# A nanobody at the surface of an ArsR-family regulator

## The starting interface

The starting design is a 122-residue nanobody that sits against a mostly helical patch of its target, a bacterial transcriptional regulator of the ArsR family.

Starting nanobody: EVQLQASGGGLVQAGGSLRLSCAASGSNFVVLAMAWYRQSPGKERELVAKSRYEEKTYADSVKGRFTISNDAAKNTVDLQMNSLKPEDTAVYYCNAEVLVFLPRPVEKYDVWGQGTQVTVSS

Target sequence: MALAEPNRRRIIELIAANGKMASTDISSEFDISAPAVSQHLKVLRETGLVLVEKRAQQRIYSLDARGIEETWEWLNQMRAHWNARFDALDALLLKEHDKPKGRKR

Folding the sequences together gives this model.
Amino acid sequence: MALAEPNRRRIIELIAANGKMASTDISSEFDISAPAVSQHLKVLRETGLVLVEKRAQQRIYSLDARGIEETWEWLNQMRAHWNARFDALDALLLKEHDKPKGRKR
Amino acid sequence: EVQLQASGGGLVQAGGSLRLSCAASGSNFVVLAMAWYRQSPGKERELVAKSRYEEKTYADSVKGRFTISNDAAKNTVDLQMNSLKPEDTAVYYCNAEVLVFLPRPVEKYDVWGQGTQVTVSS
């Protein structure tokens, strides 16, 4: 999965913060080599998470909204599954605890 | 903190044209979709047009007369309204679905602009 790798998650966050970024600006934020960052960008492009536009001698990266949303929706479905399991556990624990407490919705 | 800024409403004669514009601004977000809704007095807010990725959806009442267009690089959406009718008189609202990356966790939000009045006189 493209977002299991921490550097790729960091790249997504950097682009989100800046809207668009040249590959050289992205590379400057990392200790790993520029070819290693370039390989991460290739993976992100191939999995539909970033778009690339060539301007003069630069490659400009931006987020691919479709791929980002699809990934978020998949992760959100995983969260909902686990939350339902945790809610069931919480309900069981509340039956064993007869004390009032504050609750978030 | 994503905000929408809309502009372009006003008064126009039937048969005329208007162009609405809306821009999303803020930090740490991506726009998933942008749309225009409208609300006439005494009626519920209704979808007029929506642009999601490259898909465009229109209410039946505006097909062929209105055109939605977006510029993903600028986070803007425009609504070109041609052949306007008195029935198009309404407050028009811009809407965006966005993902916001900070603060964590990453969450999806609907963001609404302020309404802009469109009045079409007969």

All structures and binding outcomes here are computed by a prediction model, not measured. Residues are numbered sequentially along each chain, without an antibody numbering scheme.

Each of the nanobody's binding loops reaches the target. In CDR1, N28 rests on target A17, V30 on target L63 and A65, and L32 on target E69. In CDR2, R52 forms a salt bridge with that same glutamate, while Y53 hydrogen-bonds to it and lies against target A65 and R66.

In CDR3, L99 meets target I68 and W72, and F101 covers target I12, A16, L63 and I68. Binder R104 pairs with target E13, and binder V106 holds target W72 through packing and a backbone hydrogen bond. Binder K108 also lies against that tryptophan and forms salt bridges with target E69 and E73. Binder E97 places a like charge near target E69.

Each mutant is made from the current lead and compared with it, beginning with this design. Every swap is in the nanobody.

## CDR3 against the target helices

What's the verdict on K108P?

Prediction: Unfavourable, with weaker binding expected. Proline has no charge to offer target E69 and E73, lacks the long chain that lysine lays against target W72, and restricts the backbone. Any of these could matter, but the mutant cannot be placed reliably on the target, so its contacts are unknown.

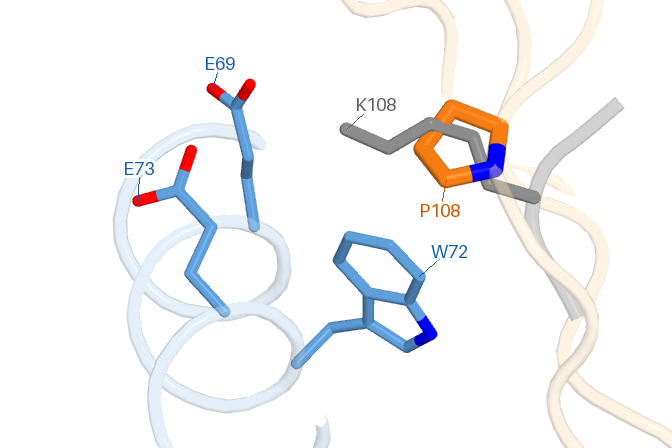
K108P beside target E69, W72 and E73, with the old side chain in gray, the new one in orange and target residues in blue. Only one of the repeated predictions is pictured each time, with dashes for its possible hydrogen bonds; a bond that most other predictions lack is treated as absent in the text.

How does the L99K mutant bind compared with the current lead?

Prediction: It is modelled to bind far more weakly. Leucine gives target I68 and W72 a nonpolar partner, whereas lysine brings a charge that would probably be costly to bury there. No dependable bound structure emerges to check that explanation.

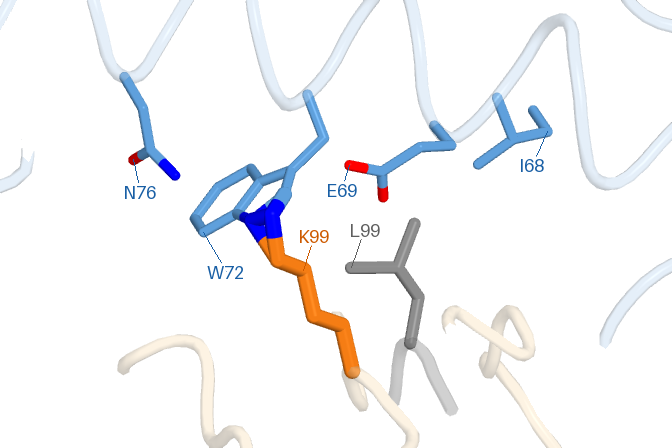
L99K with target I68, E69, W72 and N76.

Does R104G do anything to binding at all?

Prediction: Not really, the computed effect is about neutral. Glycine gives up the salt bridge with target E13, and binder K108 also stops packing against target E69. The pairing with E13 seems to contribute little, as is common when water competes for charged groups. The starting design remains the lead.

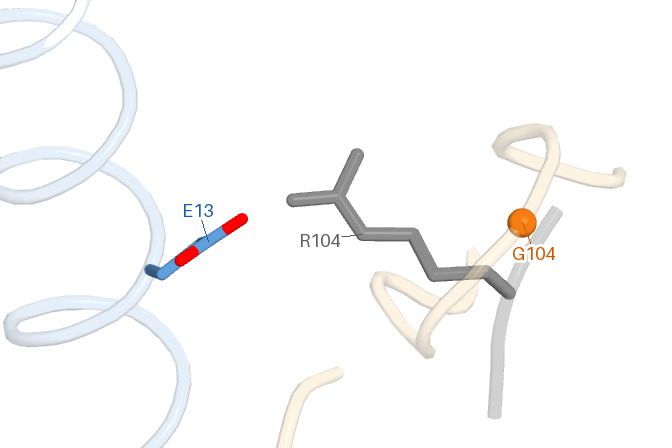
R104G with target E13.

What's the verdict on L99Y?

Prediction: Strongly unfavourable, with far weaker modelled binding. Tyrosine puts a broad ring and a hydroxyl where leucine meets target I68 and W72, and the model finds no convincing way to seat the mutant. Taken with L99K, this suggests a site suited to a compact, nonpolar side chain.

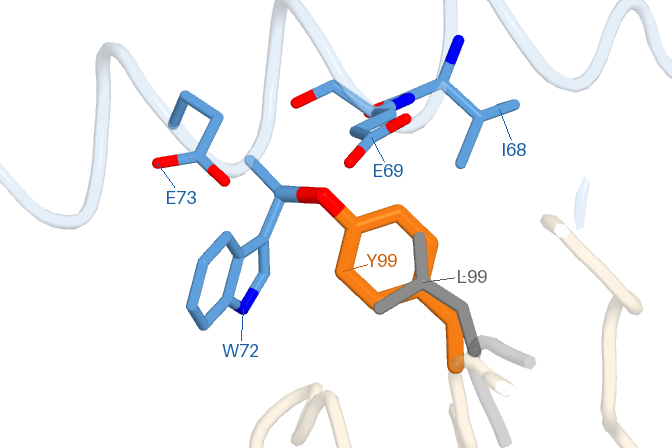
L99Y among target I68, E69, W72 and E73.

## CDR1 and CDR3 across the nonpolar patch and its acidic edge

How does V30T/F101Y compare with the current lead?

Prediction: It is expected to bind more weakly. In CDR1, threonine keeps valine's contact with target A65 but loses L63. In CDR3, tyrosine stays on target A16, L63 and I68 but loses I12. Each swap brings a hydroxyl to a nonpolar surface, a plausible cost, though their effects cannot be separated.

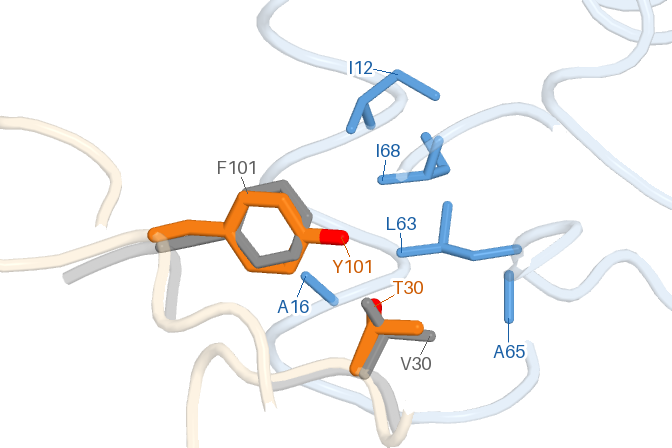
V30T/F101Y with target I12, A16, L63, A65 and I68.

Does K108R make any difference to binding?

Prediction: Not really, modelled binding stays about the same. Arginine preserves the salt bridges with target E69 and E73 and the contact with W72, so another long, positive side chain appears to serve equally well. Binder Y53 gains a hydrogen bond to the backbone of target A65, without evident benefit. The swap is not kept.

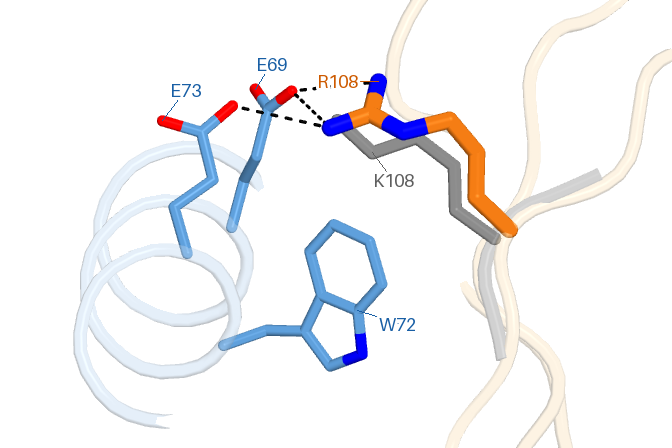
K108R beside target E69, W72 and E73.

What's the verdict on V100L?

Prediction: Favourable, as computed binding improves. This CDR3 position lies between binder L99 and F101, yet neither valine nor leucine makes a lasting contact with the target. Binder Y53 gains the hydrogen bond to the backbone of target A65, but that also appears with the neutral K108R, so the contacts do not explain the gain. The V100L mutant becomes the current lead.

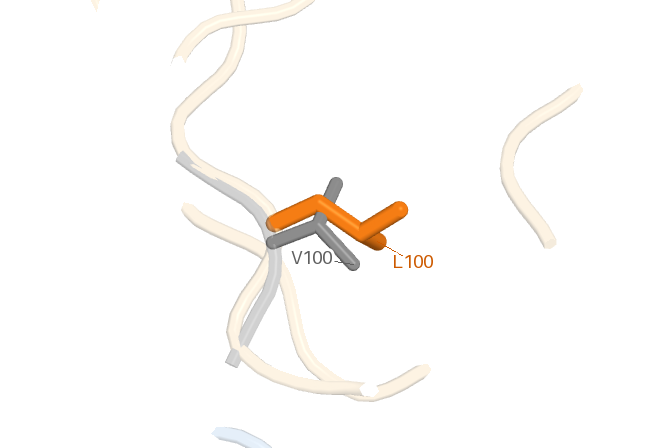
V100L, with no target residue near enough to be drawn.

How does F29W/K50G bind relative to the current lead?

Prediction: Its modelled binding is weaker. CDR1 position 29 only grazes target A16 with either ring, and CDR2 position 50 has no consistent target contact before or after. The losses lie elsewhere: binder Y53's bond to the backbone of target A65, binder V106's packing against target W72, and a salt bridge the lead makes between binder E107 and target R79. One or both swaps may disturb how the loops are supported.

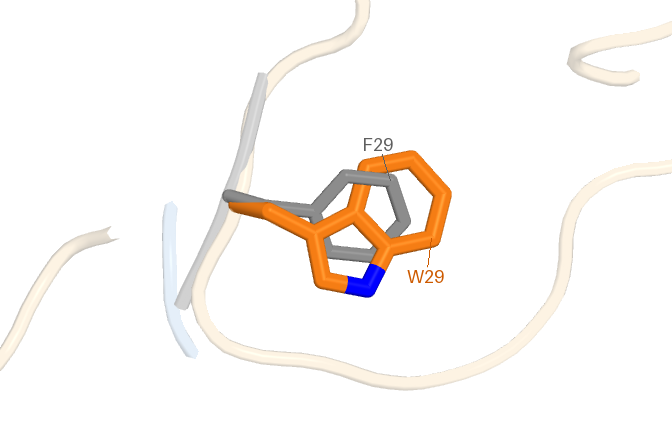
The F29W swap, with no target residue within drawing range.

Does S27I/K108L affect binding at all?

Prediction: Yes, it is expected to weaken it greatly. In the lead, S27 of CDR1 just brushes target A16 and A17, while K108 pairs with target E69 and E73. Leucine cannot form those salt bridges, which makes it a natural suspect. However, the swaps come together, and the mutant's position on the target is too uncertain to interpret.

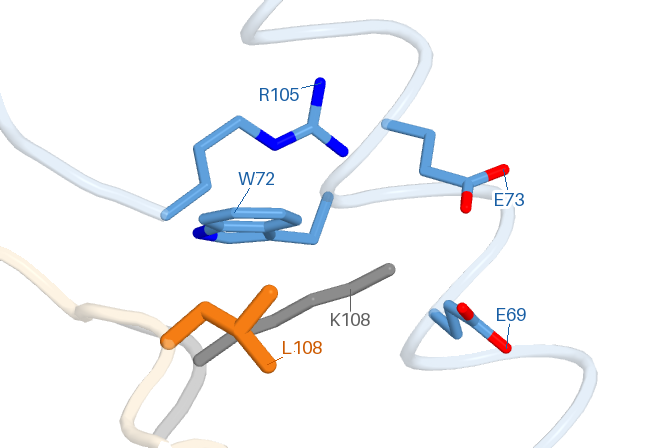
The K108L swap with target residues including E69, W72 and E73.

What's the verdict on K108E?

Prediction: Very unfavourable, with much weaker computed binding. The swap reverses the charge facing target E69 and E73, so attraction presumably turns into repulsion. That reading rests on the lead's contacts, since the mutant yields no trustworthy arrangement of its own.

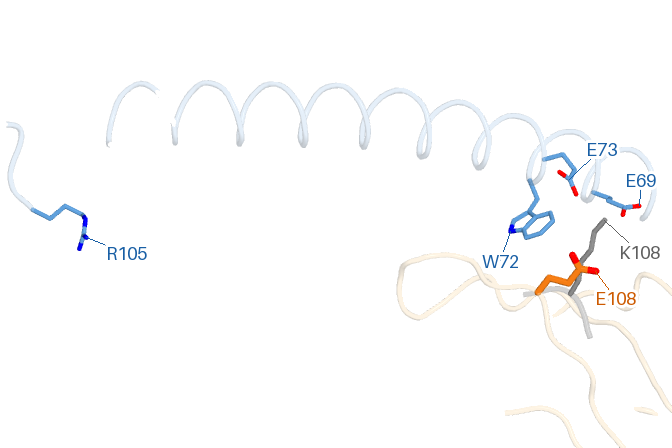
K108E with target residues including E69, W72 and E73.

How does K108R/Y109G bind compared with the current lead?

Prediction: It is modelled to bind about as well. Arginine again pairs with target E69 and E73 and lies against W72, and neither residue at binder position 109 holds a target contact. Binder L99 regains a contact with target I68 that the lead lacks, and binder E97 no longer sits close to target E69, but the bridge from binder E107 to target R79 goes. These shifts may be minor or may cancel. The lead still carries V100L alone.

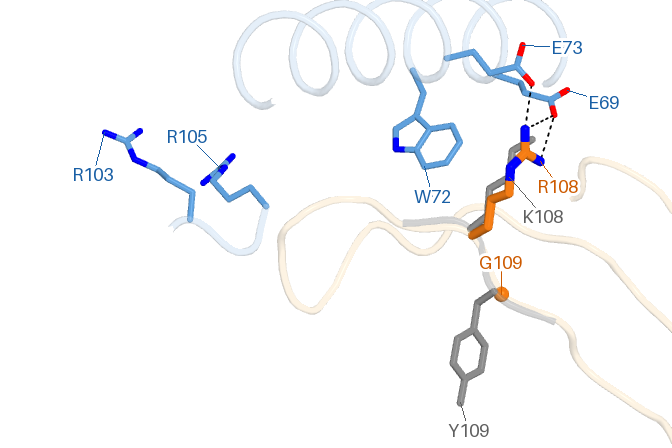
K108R/Y109G with target residues including E69, W72 and E73.

Does L99F/V106N do anything to binding?

Prediction: Yes, computed binding becomes far weaker. Phenylalanine touches target I68 as well as W72, and asparagine retains valine's packing and backbone hydrogen bond with W72, so the local contacts hardly explain the drop. Further off, binder Y53 loses its bond to the backbone of target A65, and binder E107 parts from target R79. Extra bulk at 99 or polarity at 106 could be responsible, but neither is tested alone.

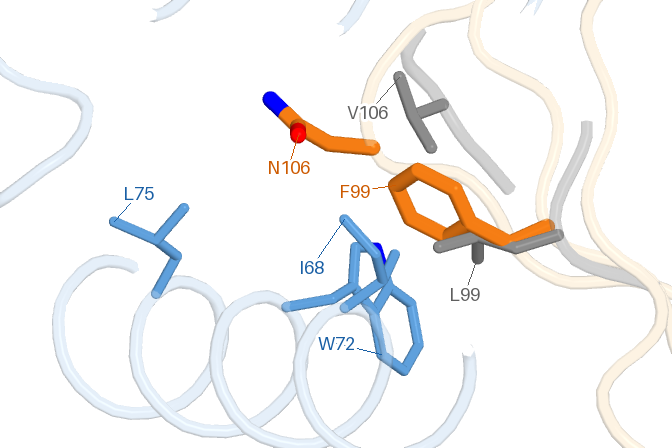
L99F/V106N with target I68, W72 and L75.

## CDR1 and CDR2 near target R66 and E69

What's the verdict on L32T/E54D?

Prediction: Favourable, with tighter binding expected. In CDR1, the smaller, polar threonine stays against target E69, where it may be a better neighbour than leucine. In CDR2, glutamate scarcely meets target R66, whereas the shorter aspartate forms a salt bridge with it. Binder L99 also gains contacts with target I68 and E69, and the like-charge approach of binder E97 to target E69 disappears. Neither swap can be credited separately. Both join V100L in the current lead.

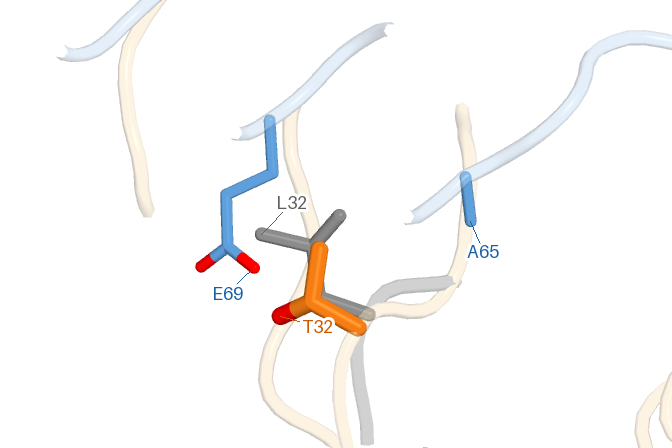
The L32T swap with target A65 and E69.

## The CDR3 loop and the flank of CDR2

How does R104H/V106F compare with the current lead?

Prediction: It is expected to bind far more weakly. Histidine loses the salt bridge with target E13. Phenylalanine keeps the packing and backbone hydrogen bond with target W72 and also reaches target L75. Because R104G loses the same bridge harmlessly in the starting design, bulk at 106 is the likelier cause, although this pair does not isolate it. An added contact need not mean a better fit.

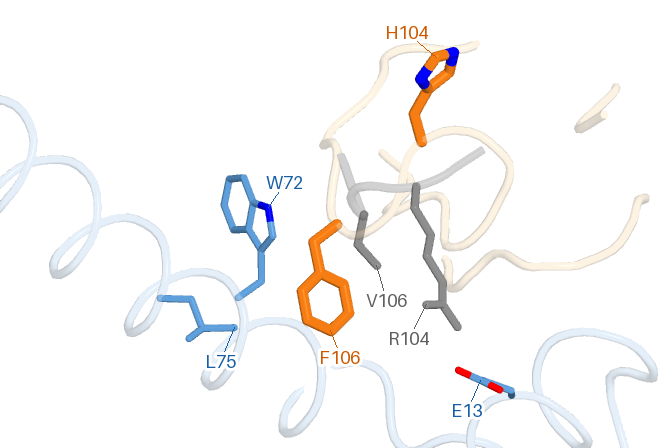
R104H/V106F with target E13, W72 and L75.

Does E97Q/P103A change binding at all?

Prediction: Yes, it sharply weakens modelled binding. Neither CDR3 position has a stable target contact in the lead or the mutant, and the only contact lost is between binder N28 and target A17. That seems too little to explain so large an effect, which may instead involve loop shape.

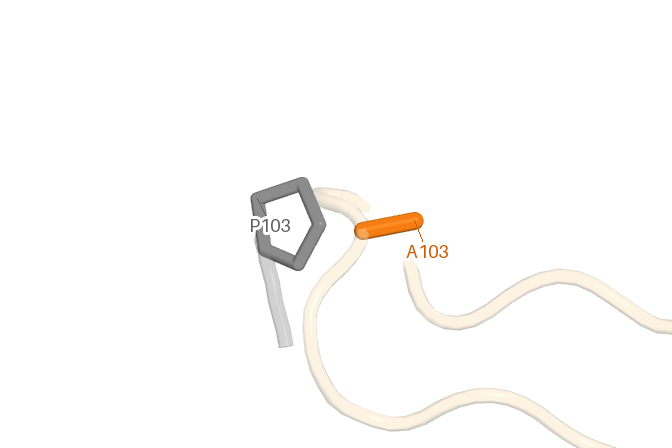
The P103A swap of E97Q/P103A, with no target residue close enough to show.

What's the verdict on P103A alone?

Prediction: Strongly unfavourable, with far weaker binding computed. Neither proline nor alanine engages the target, and no other contacts change. Proline's ring limits backbone motion, so it may hold CDR3 in a shape that suits the target. This swap is enough to produce a large drop without E97Q, whose own effect remains unknown.

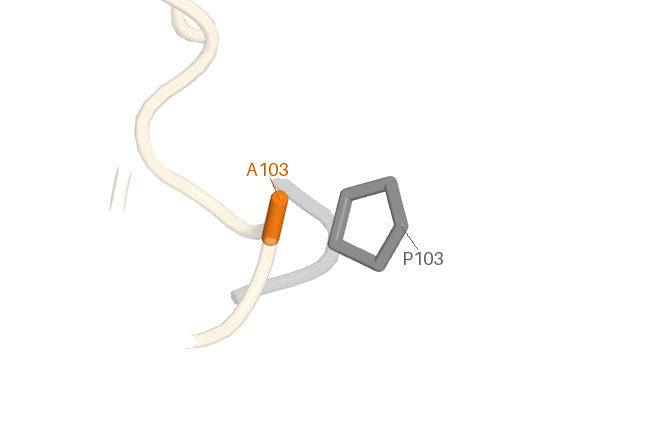
P103A, with no target residue close enough to show.

How does K108P bind when made in the current lead, V100L/L32T/E54D?

Prediction: It is modelled to bind far more weakly than that lead. This time the contacts can be read: proline still touches target W72, but the salt bridges with target E69 and E73 are gone. Every mutant lacking a positive charge here fares worse, while those with arginine hold level, which points to charge as the main requirement.

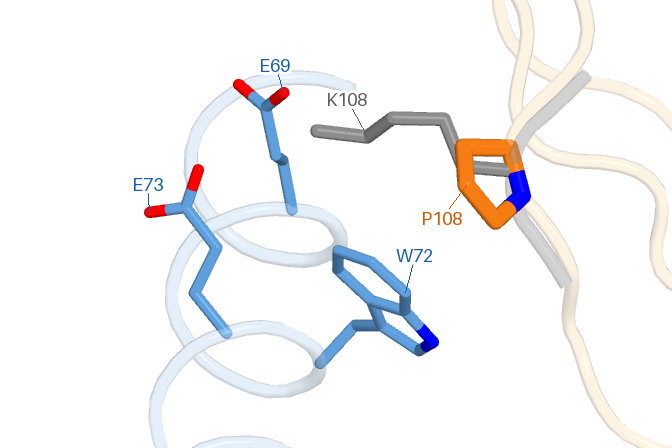
K108P beside target E69, W72 and E73.

Does E55D do anything to binding?

Prediction: Not really, it comes out about neutral in the model. This CDR2 position has no persistent target contact with either acid. The same shortening at neighbouring position 54 comes with a salt bridge to target R66, but here the aspartate finds no partner. The swap is not carried forward.

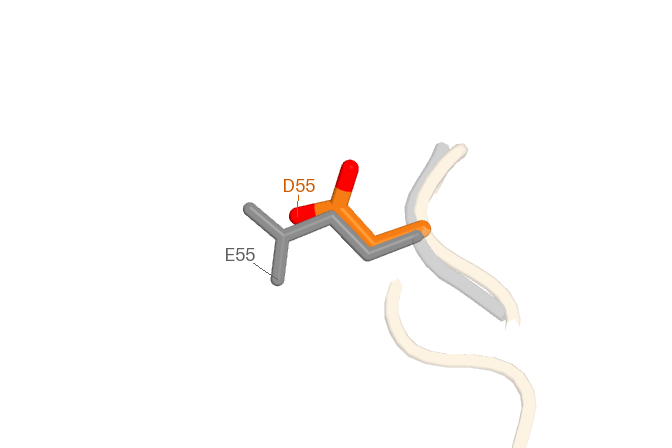
E55D, with no target residue near enough to appear.

## The whole interface

The best design overall is L32T/E54D/V100L. It is predicted to bind far better than the starting nanobody, with moderate confidence in the modelled interface.

Final sequence: EVQLQASGGGLVQAGGSLRLSCAASGSNFVVTAMAWYRQSPGKERELVAKSRYDEKTYADSVKGRFTISNDAAKNTVDLQMNSLKPEDTAVYYCNAEVLLFLPRPVEKYDVWGQGTQVTVSS

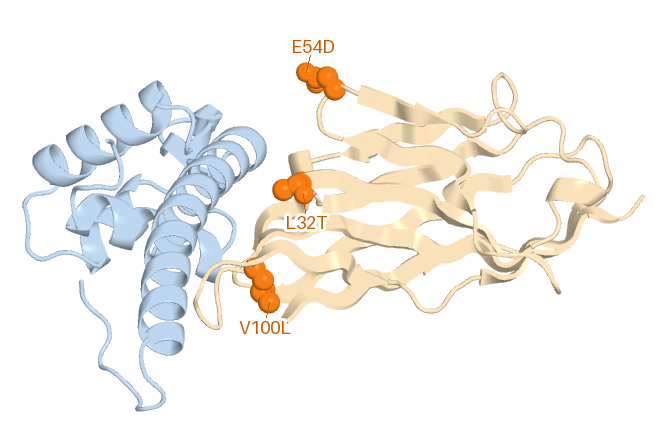
The final complex, with the target in pale blue, the nanobody in pale orange and the side chains changed by L32T/E54D/V100L as orange spheres.

What does this target want from a binder?

The predictions favour nonpolar contact around target I68 and W72, bordered by complementary charges. Binder position 108 needs a long, positive side chain, lysine or arginine, facing target E69 and E73. Leucine is preferred at 99 and valine at 106, both against target W72. Binder V30 and F101 cover the nonpolar surface around target L63, although the evidence for positions 30, 101 and 106 comes only from paired swaps.

On the polar side, binder R52 and Y53 engage target E69 but are never varied. The predictions favour binder T32 and D54 as a pair, with the threonine against target E69 and the aspartate bridging to target R66. They also favour L100 and P103 in CDR3, even though neither holds a target contact, while the salt bridge from binder R104 appears dispensable.

The changes to avoid, by these predictions, are removing or reversing the positive charge at 108, putting lysine or an aromatic ring at 99, and giving up the proline at 103. Adding hydroxyls at 30 and 101 together also fares poorly, as do the mutants that carry a polar or bulky residue at 106.